# Designing a minibinder for an ABM domain

The target is an ABM domain-containing protein, and the sequence used here may represent just one domain of it.

Target sequence: MLIIAGTLTLEPGRREAFLTAAHDTIAQARQAQGCLDFVLSADPLAADRVYVFERWESPRELLAFRGDGPSEDDMSVVVAGDVARYEIASVGPP

The starting minibinder, 64 residues long: MDERERLRRLIEEMRELALRYREVPEIRRAALRVGMAAERALARIDPGYDPYILWYEVVNGRRR

Structure prediction before any mutation:
Amino acid sequence: MLIIAGTLTLEPGRREAFLTAAHDTIAQARQAQGCLDFVLSADPLAADRVYVFERWESPRELLAFRGDGPSEDDMSVVVAGDVARYEIASVGPP
Amino acid sequence: MDERERLRRLIEEMRELALRYREVPEIRRAALRVGMAAERALARIDPGYDPYILWYEVVNGRRR
């Protein structure tokens, strides 16, 4: 099980359009085999910041989605990122 | 020269261009588009290849 998580910093004023354009990508990811969760969310305090959270059953399924997936165009307003893959060793109560 | 090596060389060239022109959005975007398309092609013939490597190297805070 993998988590892909972190933040994207966008050009000022571009966040609303970025998130609107991402609706189809989010929907496509949620239909993909092995996708347990996929979301892009606005930071409630920082106007140009978006949180990324994805959860996948396996690396193979993540890579299959990325290979079929989109969106070089969506990347164009991203100025910086701090997104990483986390391999989950165990899952338990919070 | 096999297809994997050809694609890797193209990806390398686009990485260099995108990093050199990181502050010039039009050039950075073009290099990322070409390079990421090459990465998707490589991923089809090498299923273990991650087609987001170029994007992470250019945009993420991680560097060599």

The site combines helical target residues such as L63, R66, E72 and M75 with strand residues such as L8, G81 and V83, and with nearby loops. The binder meets it with helix 2, helix 3 and the loop between them. All structures and binding effects described here are plausible computed predictions, not measurements.

Each mutant is made from the reference, the best design so far, and compared with it. Residues belong to the binder unless marked as the target's.

## 1. M36H and D50Y

M36, on helix 2, rests against target E72. D50, in the loop before helix 3, touches target L63 and forms a salt bridge with target R66.

The pair is predicted to be deleterious, and the starting design remains the reference. The mutant has no reliable placement on the target. Removing the charge that pairs with target R66 is one possible cause, and making position 36 more polar is another.

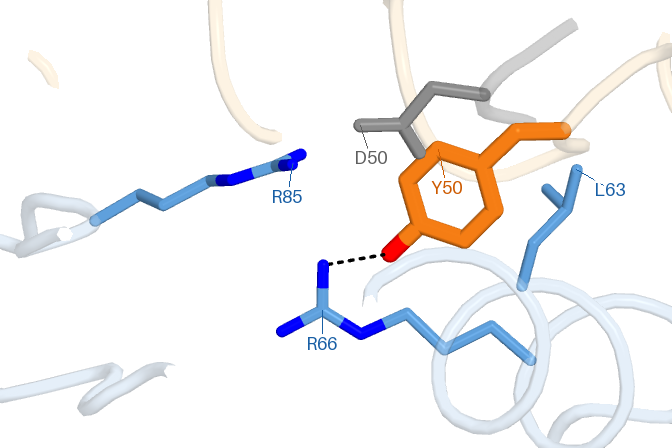
D50Y, with the old side chain in gray, the new one in orange, and target L63, R66 and R85 in blue. Here and below, any dashes link polar atoms that lie close in one sampled model; the discussion ignores those that don't recur across predictions.

## 2. R33K and G61A

R33, on helix 2, forms a salt bridge with target D73. G61, in the tail after helix 3, only grazes target G81.

The result is neutral in the prediction, so neither swap is kept. K33 retains the bridge and lies against target E72 and S76, while A61 has no lasting contact. Lysine seems able to supply the same positive charge.

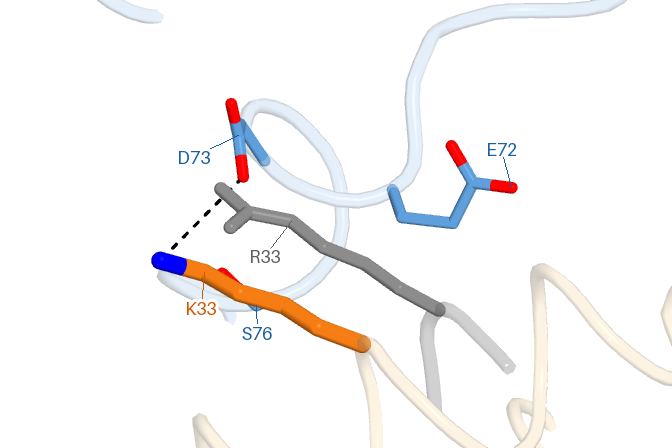
R33K beside target E72, D73 and S76.

## 3. R33H and D50F

Both original residues form salt bridges, R33 with target D73 and D50 with target R66.

Predicted affinity decreases, and the bound arrangement is uncertain. Histidine is mostly uncharged and phenylalanine is nonpolar, so both ion pairs are probably lost.

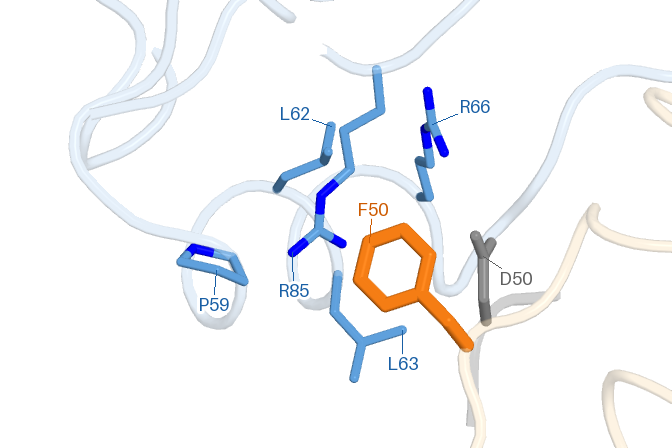
D50F among target P59, L62, L63, R66 and R85.

## 4. R28N and Y52M

R28, on helix 2, hydrogen-bonds to the backbone of target S76. Y52, on helix 3, lies against target R66 and M75.

This mutant comes out ahead in the prediction and becomes the reference. The binder shifts, with M52 meeting target R66, G69 and P70. L32 now reaches target M75, M36 reaches target P70, and R33 pairs with target E72. N28 makes no lasting contact, and R29 leaves target S76. Flexible methionine may fit the target's loop better than a rigid ring, although the two swaps cannot be separated.

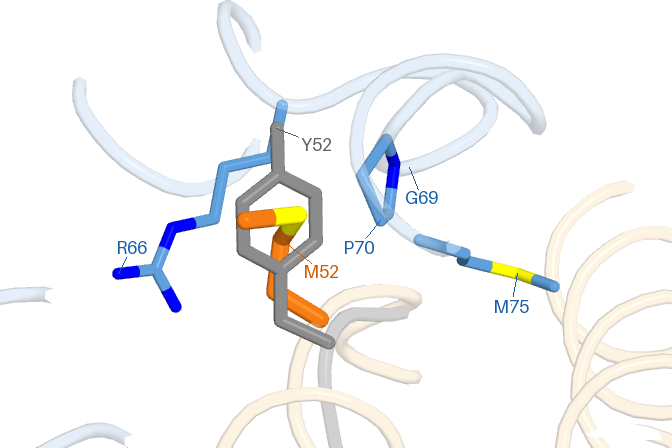
Y52M with target R66, G69, P70 and M75.

## 5. L32I and M36K

L32 and M36 sit one turn apart on helix 2. Both touch target M75, and M36 also touches target P70.

The mutant comes out behind in the prediction. I32 still meets target M75, while K36 hydrogen-bonds to the backbone of target D68 and P70. The new bonds may not repay the cost of bringing a charge into a nonpolar patch, though isoleucine's different shape could also matter.

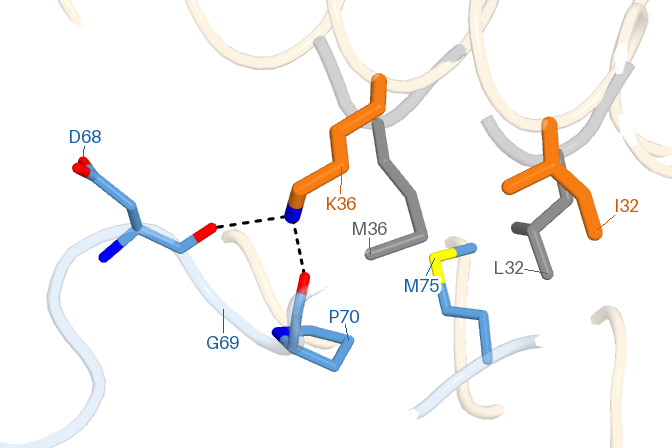
M36K and L32I near target D68, G69, P70 and M75.

## 6. Y56P and R62I

Y56, on helix 3, leans on target V83. R62, in the tail, hydrogen-bonds to the backbone of target V78 and touches target V79.

Predicted affinity decreases sharply, and no dependable complex emerges. Proline is the likelier culprit, since it lacks the backbone amide hydrogen that a helix needs and could distort helix 3.

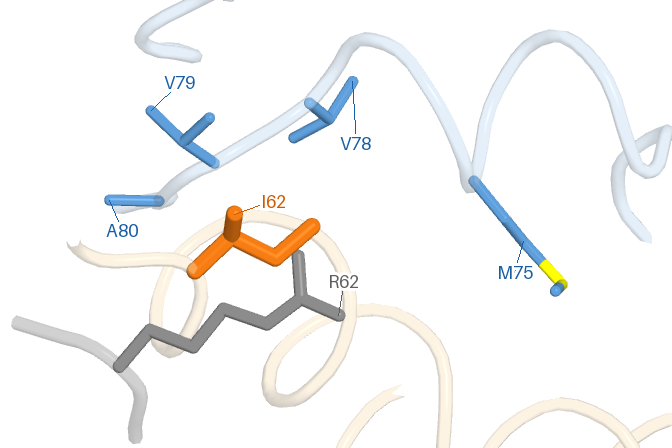
R62I overlaid on the reference pose, near target M75, V78, V79 and A80.

## 7. L32I and R33M

In the reference, L32 contacts target M75 and R33 forms a salt bridge with target E72.

These swaps are predicted to be deleterious. Both new side chains touch the same partners, but M33 cannot form an ion pair. V58 and R62 gain contacts with target M75, apparently without compensating. The lost charge is a reasonable explanation, but L32I also appears in mutant 5 and may share the blame.

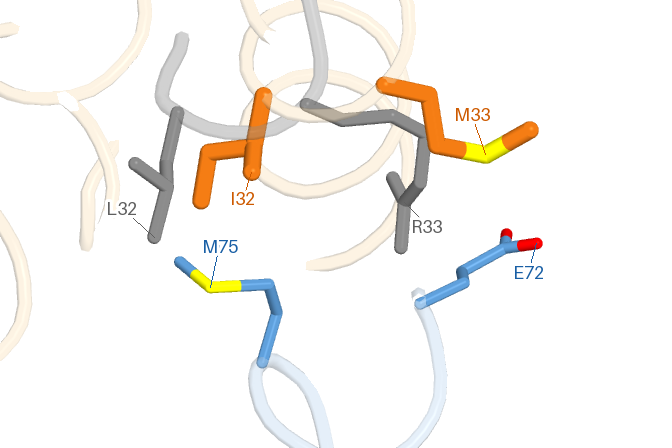
R33M and L32I facing target E72 and M75.

## 8. L32W and R40S

L32 rests on target M75, and R40, further along helix 2, rests on target D68.

The mutant falls far behind in the prediction, with no clear binding mode. Tryptophan may be too bulky for the space beside target M75, and serine gives up arginine's reach and charge.

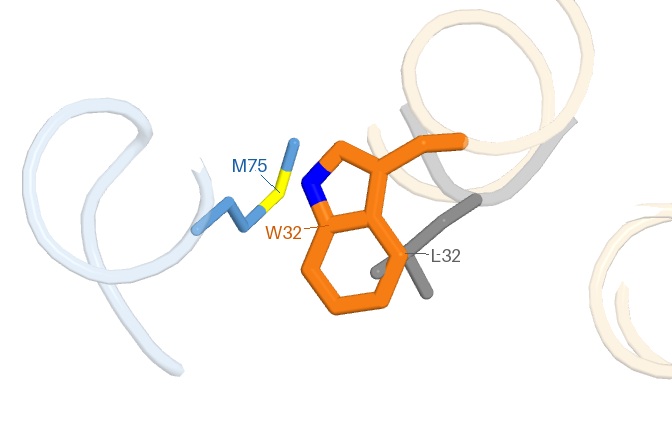
L32W overlaid on the reference pose, beside target M75.

## 9. D50Y, W55Q, Y56T and R62M

D50 forms salt bridges with target R66 and R85. On helix 3, W55 nestles among target L8, P70 and V78, and Y56 touches target V83. R62 bonds to the backbone of target V78.

The combination is predicted to be strongly deleterious. The binder cannot be placed reliably, perhaps because two aromatic side chains and the ion pairs disappear together.

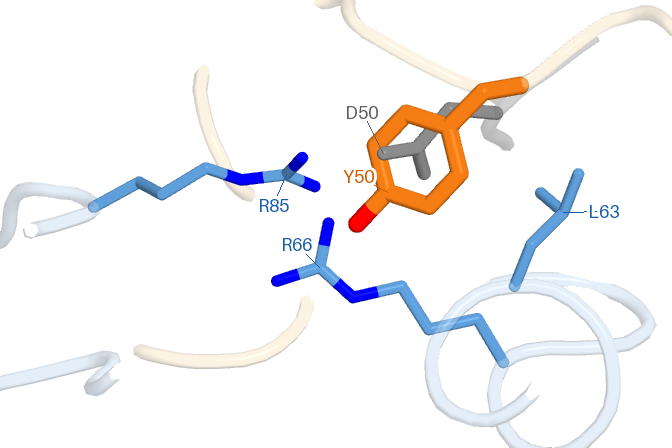
D50Y overlaid on the reference pose, with target L63, R66 and R85.

## 10. R33Y and V59Y

R33 pairs with target E72. V59, near the end of helix 3, touches target V78 and shares a backbone hydrogen bond with target G81.

Predicted affinity decreases, and the binder's position is unresolved. Y33 removes a positive charge, while the large Y59 may push the two backbones apart.

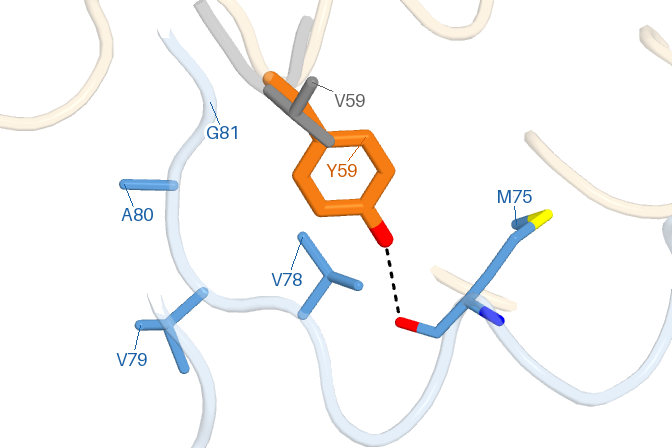
V59Y near target M75, V78, V79, A80 and G81.

## 11. M36V and I53A

M36 lies against target P70 and M75. I53, on helix 3, has no consistent contact with the target.

The pair is predicted to be beneficial, and both swaps enter the reference. V36 keeps both nonpolar partners, and A53 stays off the interface. R40 gains a hydrogen bond to the backbone of target D68, and W55 gains one to that of target D74, while P51 leaves target D68. Compact valine may let its neighbors settle closer, although helix-favoring alanine could also contribute.

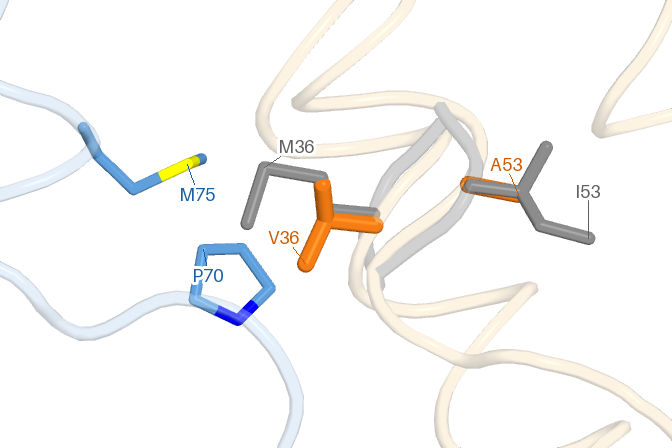
M36V and I53A, with target P70 and M75.

## 12. D2S and P25L

D2 lies at the binder's N-terminal end, and P25 lies early in helix 2. Neither holds a contact with the target.

Predicted affinity decreases steeply, leaving no trustworthy bound structure. The contacts do not explain this result.

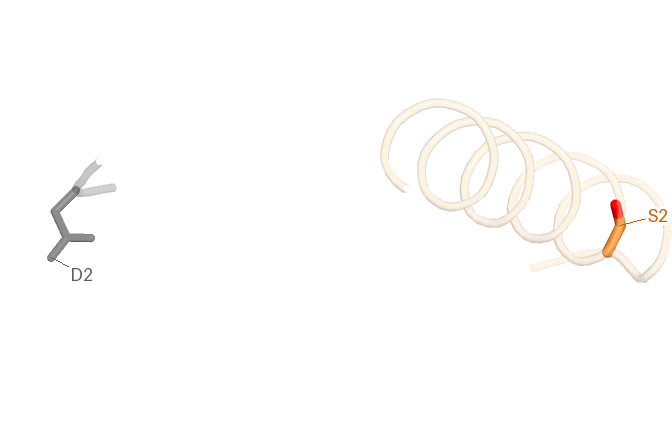
D2S overlaid on the reference pose, with no target residue near enough to draw.

## 13. D2S and R62E

D2 is away from the interface, while R62 bonds to the backbone of target V78 and touches target A80.

The mutant is predicted to be neutral, and the reference stands. Neither new residue engages the target, and R33 loses a contact with target M75. The contacts of R62 therefore look dispensable, and D2S alone seems unlikely to explain mutant 12.

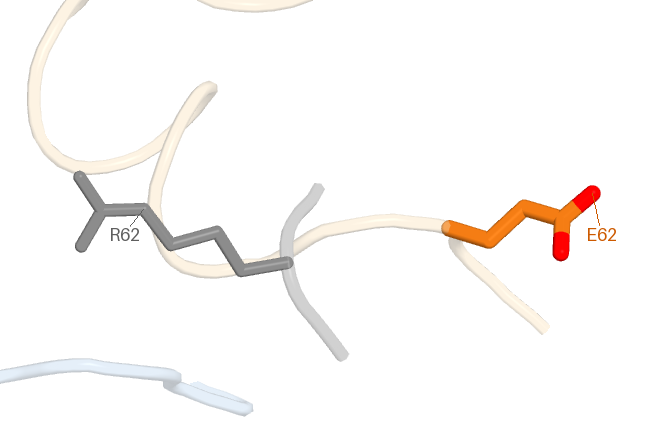
R62E with the old binder overlaid on the new pose, and no target residue near enough to draw.

## 14. R40K, D50M, M52A and W55H

R40 bonds to the backbone of target D68 and P70, and D50 pairs with target R66. M52 covers target R66, G69 and P70, while W55 contacts target L8, P70, D74 and V78.

This mutant comes out far behind in the prediction and has no well-defined placement. Shrinking two packing residues while removing a salt bridge probably strips away too much of the interface.

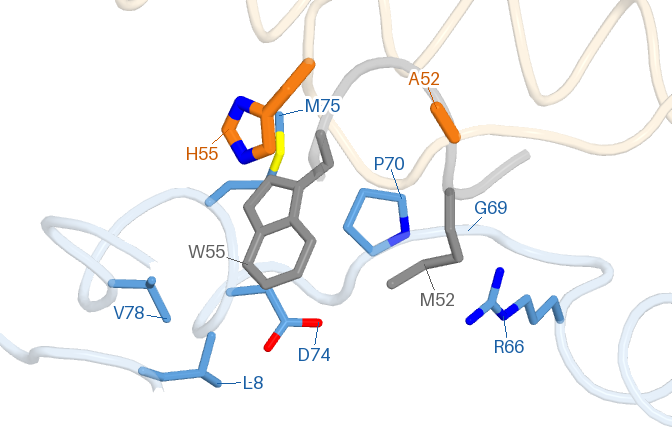
W55H and M52A overlaid on the reference pose, among target residues including L8, R66, P70 and V78.

## 15. R40N and D50P

R40 holds the backbone of target D68 and P70. D50 touches target L63 and pairs with target R66.

The predicted effect is strongly deleterious, and the complex is poorly defined. Asparagine is probably too short to reach the target's loop, while proline removes a charge and constrains the binder's own loop.

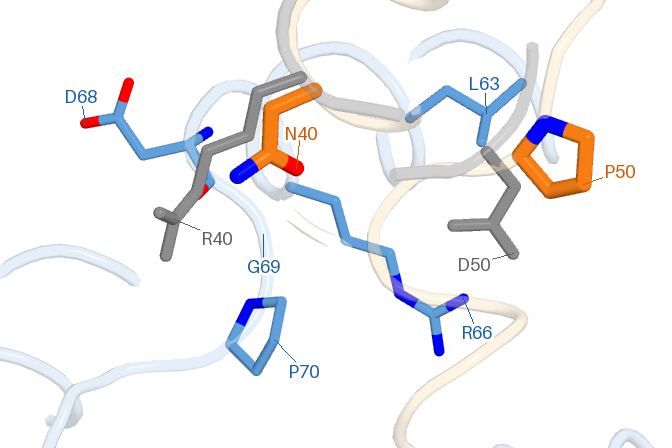
R40N and D50P overlaid on the reference pose, near target L63, R66, D68, G69 and P70.

## 16. P25L, N28R, A37E and R62E

P25, N28 and A37, all on helix 2, make no sustained target contact. R62 bonds to the backbone of target V78 and touches target A80.

Predicted affinity increases, and all four swaps pass into the reference. L25 and the restored R28 both lie against target V79, and R28 hydrogen-bonds to the backbone of target V78 and V79. R29 now bonds to the backbone of target S76, while E37 and E62 have no stable partners on the target. Helix 2 appears to take over the tail's role. P25L also occurs in mutant 12, so its effect may depend on the accompanying swaps.

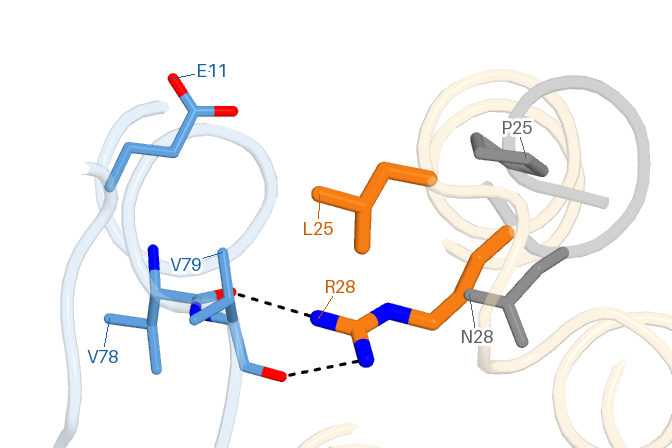
N28R and P25L near target E11, V78 and V79.

## 17. R40I and Y49F

R40 hydrogen-bonds to the backbone of target D68 and P70. Y49, in the loop before helix 3, just brushes target L63.

There is a large decrease in predicted affinity. Neither new residue keeps hold of the target, the binder shifts, and R28 loses contacts with target V78 and V79. R40I is the likelier cause, because isoleucine's side chain cannot donate hydrogen bonds and Y49 has little contact to lose.

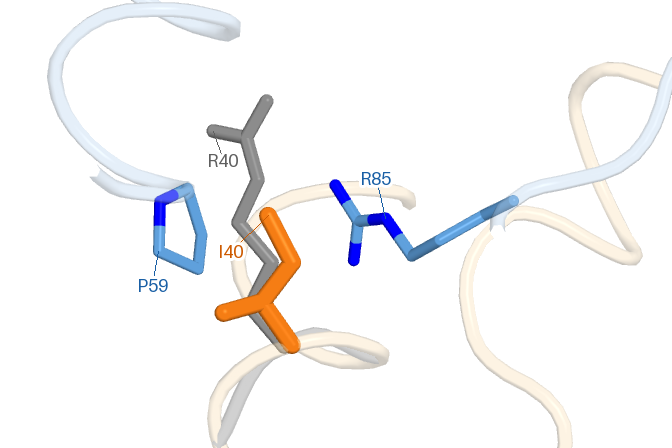
R40I with the old binder overlaid on the new pose, alongside target P59 and R85.

## 18. V59M and N60F

V59 fits against target V78, A80 and G81, with a backbone hydrogen bond to the last. Its helix 3 neighbor N60 bonds to the backbone of target D82 and V83.

These swaps are predicted to be strongly deleterious. The binder moves, with M59 touching target V78 and V79, and F60 touching target L8, G81 and V83. Both positions lose their hydrogen bonds, and R33 loses its salt bridge, although Y56 gains a bond to target R66. Nonpolar bulk seems a poor substitute for hydrogen bonding along this target strand.

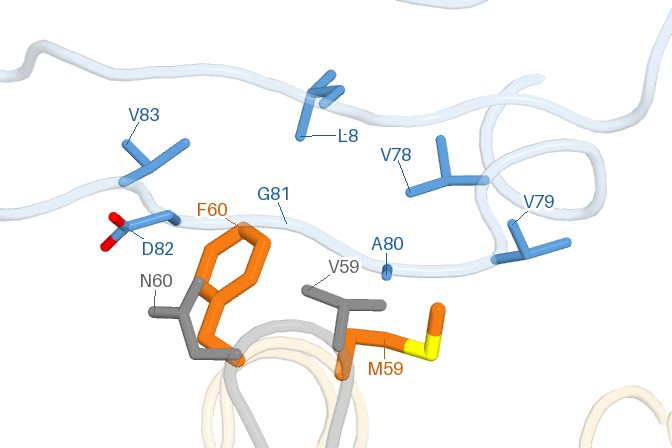
V59M and N60F with target L8 and V78 through V83.

## 19. D50E, M52D, W55Y and V59L

D50 pairs with target R66, and M52 covers target R66, G69 and P70. W55 contacts target L8, P70, D74, M75 and V78, while V59 sits against target V78, A80 and G81.

The mutant ends far behind in the prediction, without a credible bound arrangement. Three swaps look conservative, but each changes side-chain shape, and M52D puts a charge where methionine packs. Any of them could contribute.

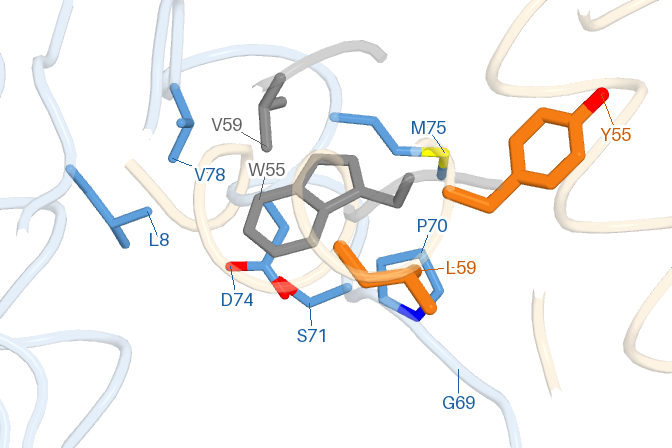
W55Y and V59L overlaid on the reference pose, among target residues including L8, P70, M75 and V78.

## What this target wants from a binder

Mutant 16 is the best design overall, with a confidently modelled interface, and it comes out far ahead of the start in the prediction. It carries P25L, M36V, A37E, Y52M, I53A and R62E, with position 28 back to arginine.

Final sequence: MDERERLRRLIEEMRELALRYREVLEIRRAALRVGVEAERALARIDPGYDPMALWYEVVNGERR

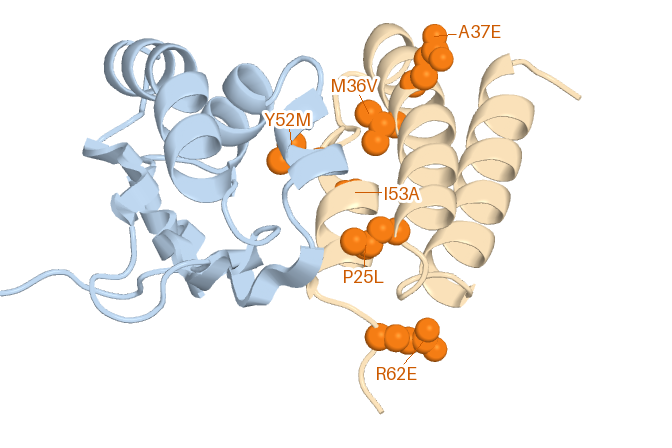
The final complex, with the target in pale blue, the binder in pale orange, and side chains that differ from the start as orange spheres.

Every mutant combines swaps, so preferences at single positions are inferences. The predictions favor a nonpolar center, with compact V36 and flexible M52 around target P70, and large W55 reaching target L8, M75 and V78. Y56 covers target V83, and L25, alongside R28, covers target V79.

Around this center, they favor hydrogen bonds to the target's backbone. Long arginines suit position 40, facing target D68 and P70, and position 28, facing target V78 and V79. Small V59 and polar N60 suit the target strand from G81 to V83. Charge pairing favors aspartate at 50 for target R66, and a positive residue at 33 for target E72 or D73. Position 62 tolerates charge reversal.

The predictions disfavor designs that put polar or charged residues at 36 or 52, add bulk at 32, 59 or 60, shrink W55, place proline within helix 3, or remove the charges at 33, 40 and 50.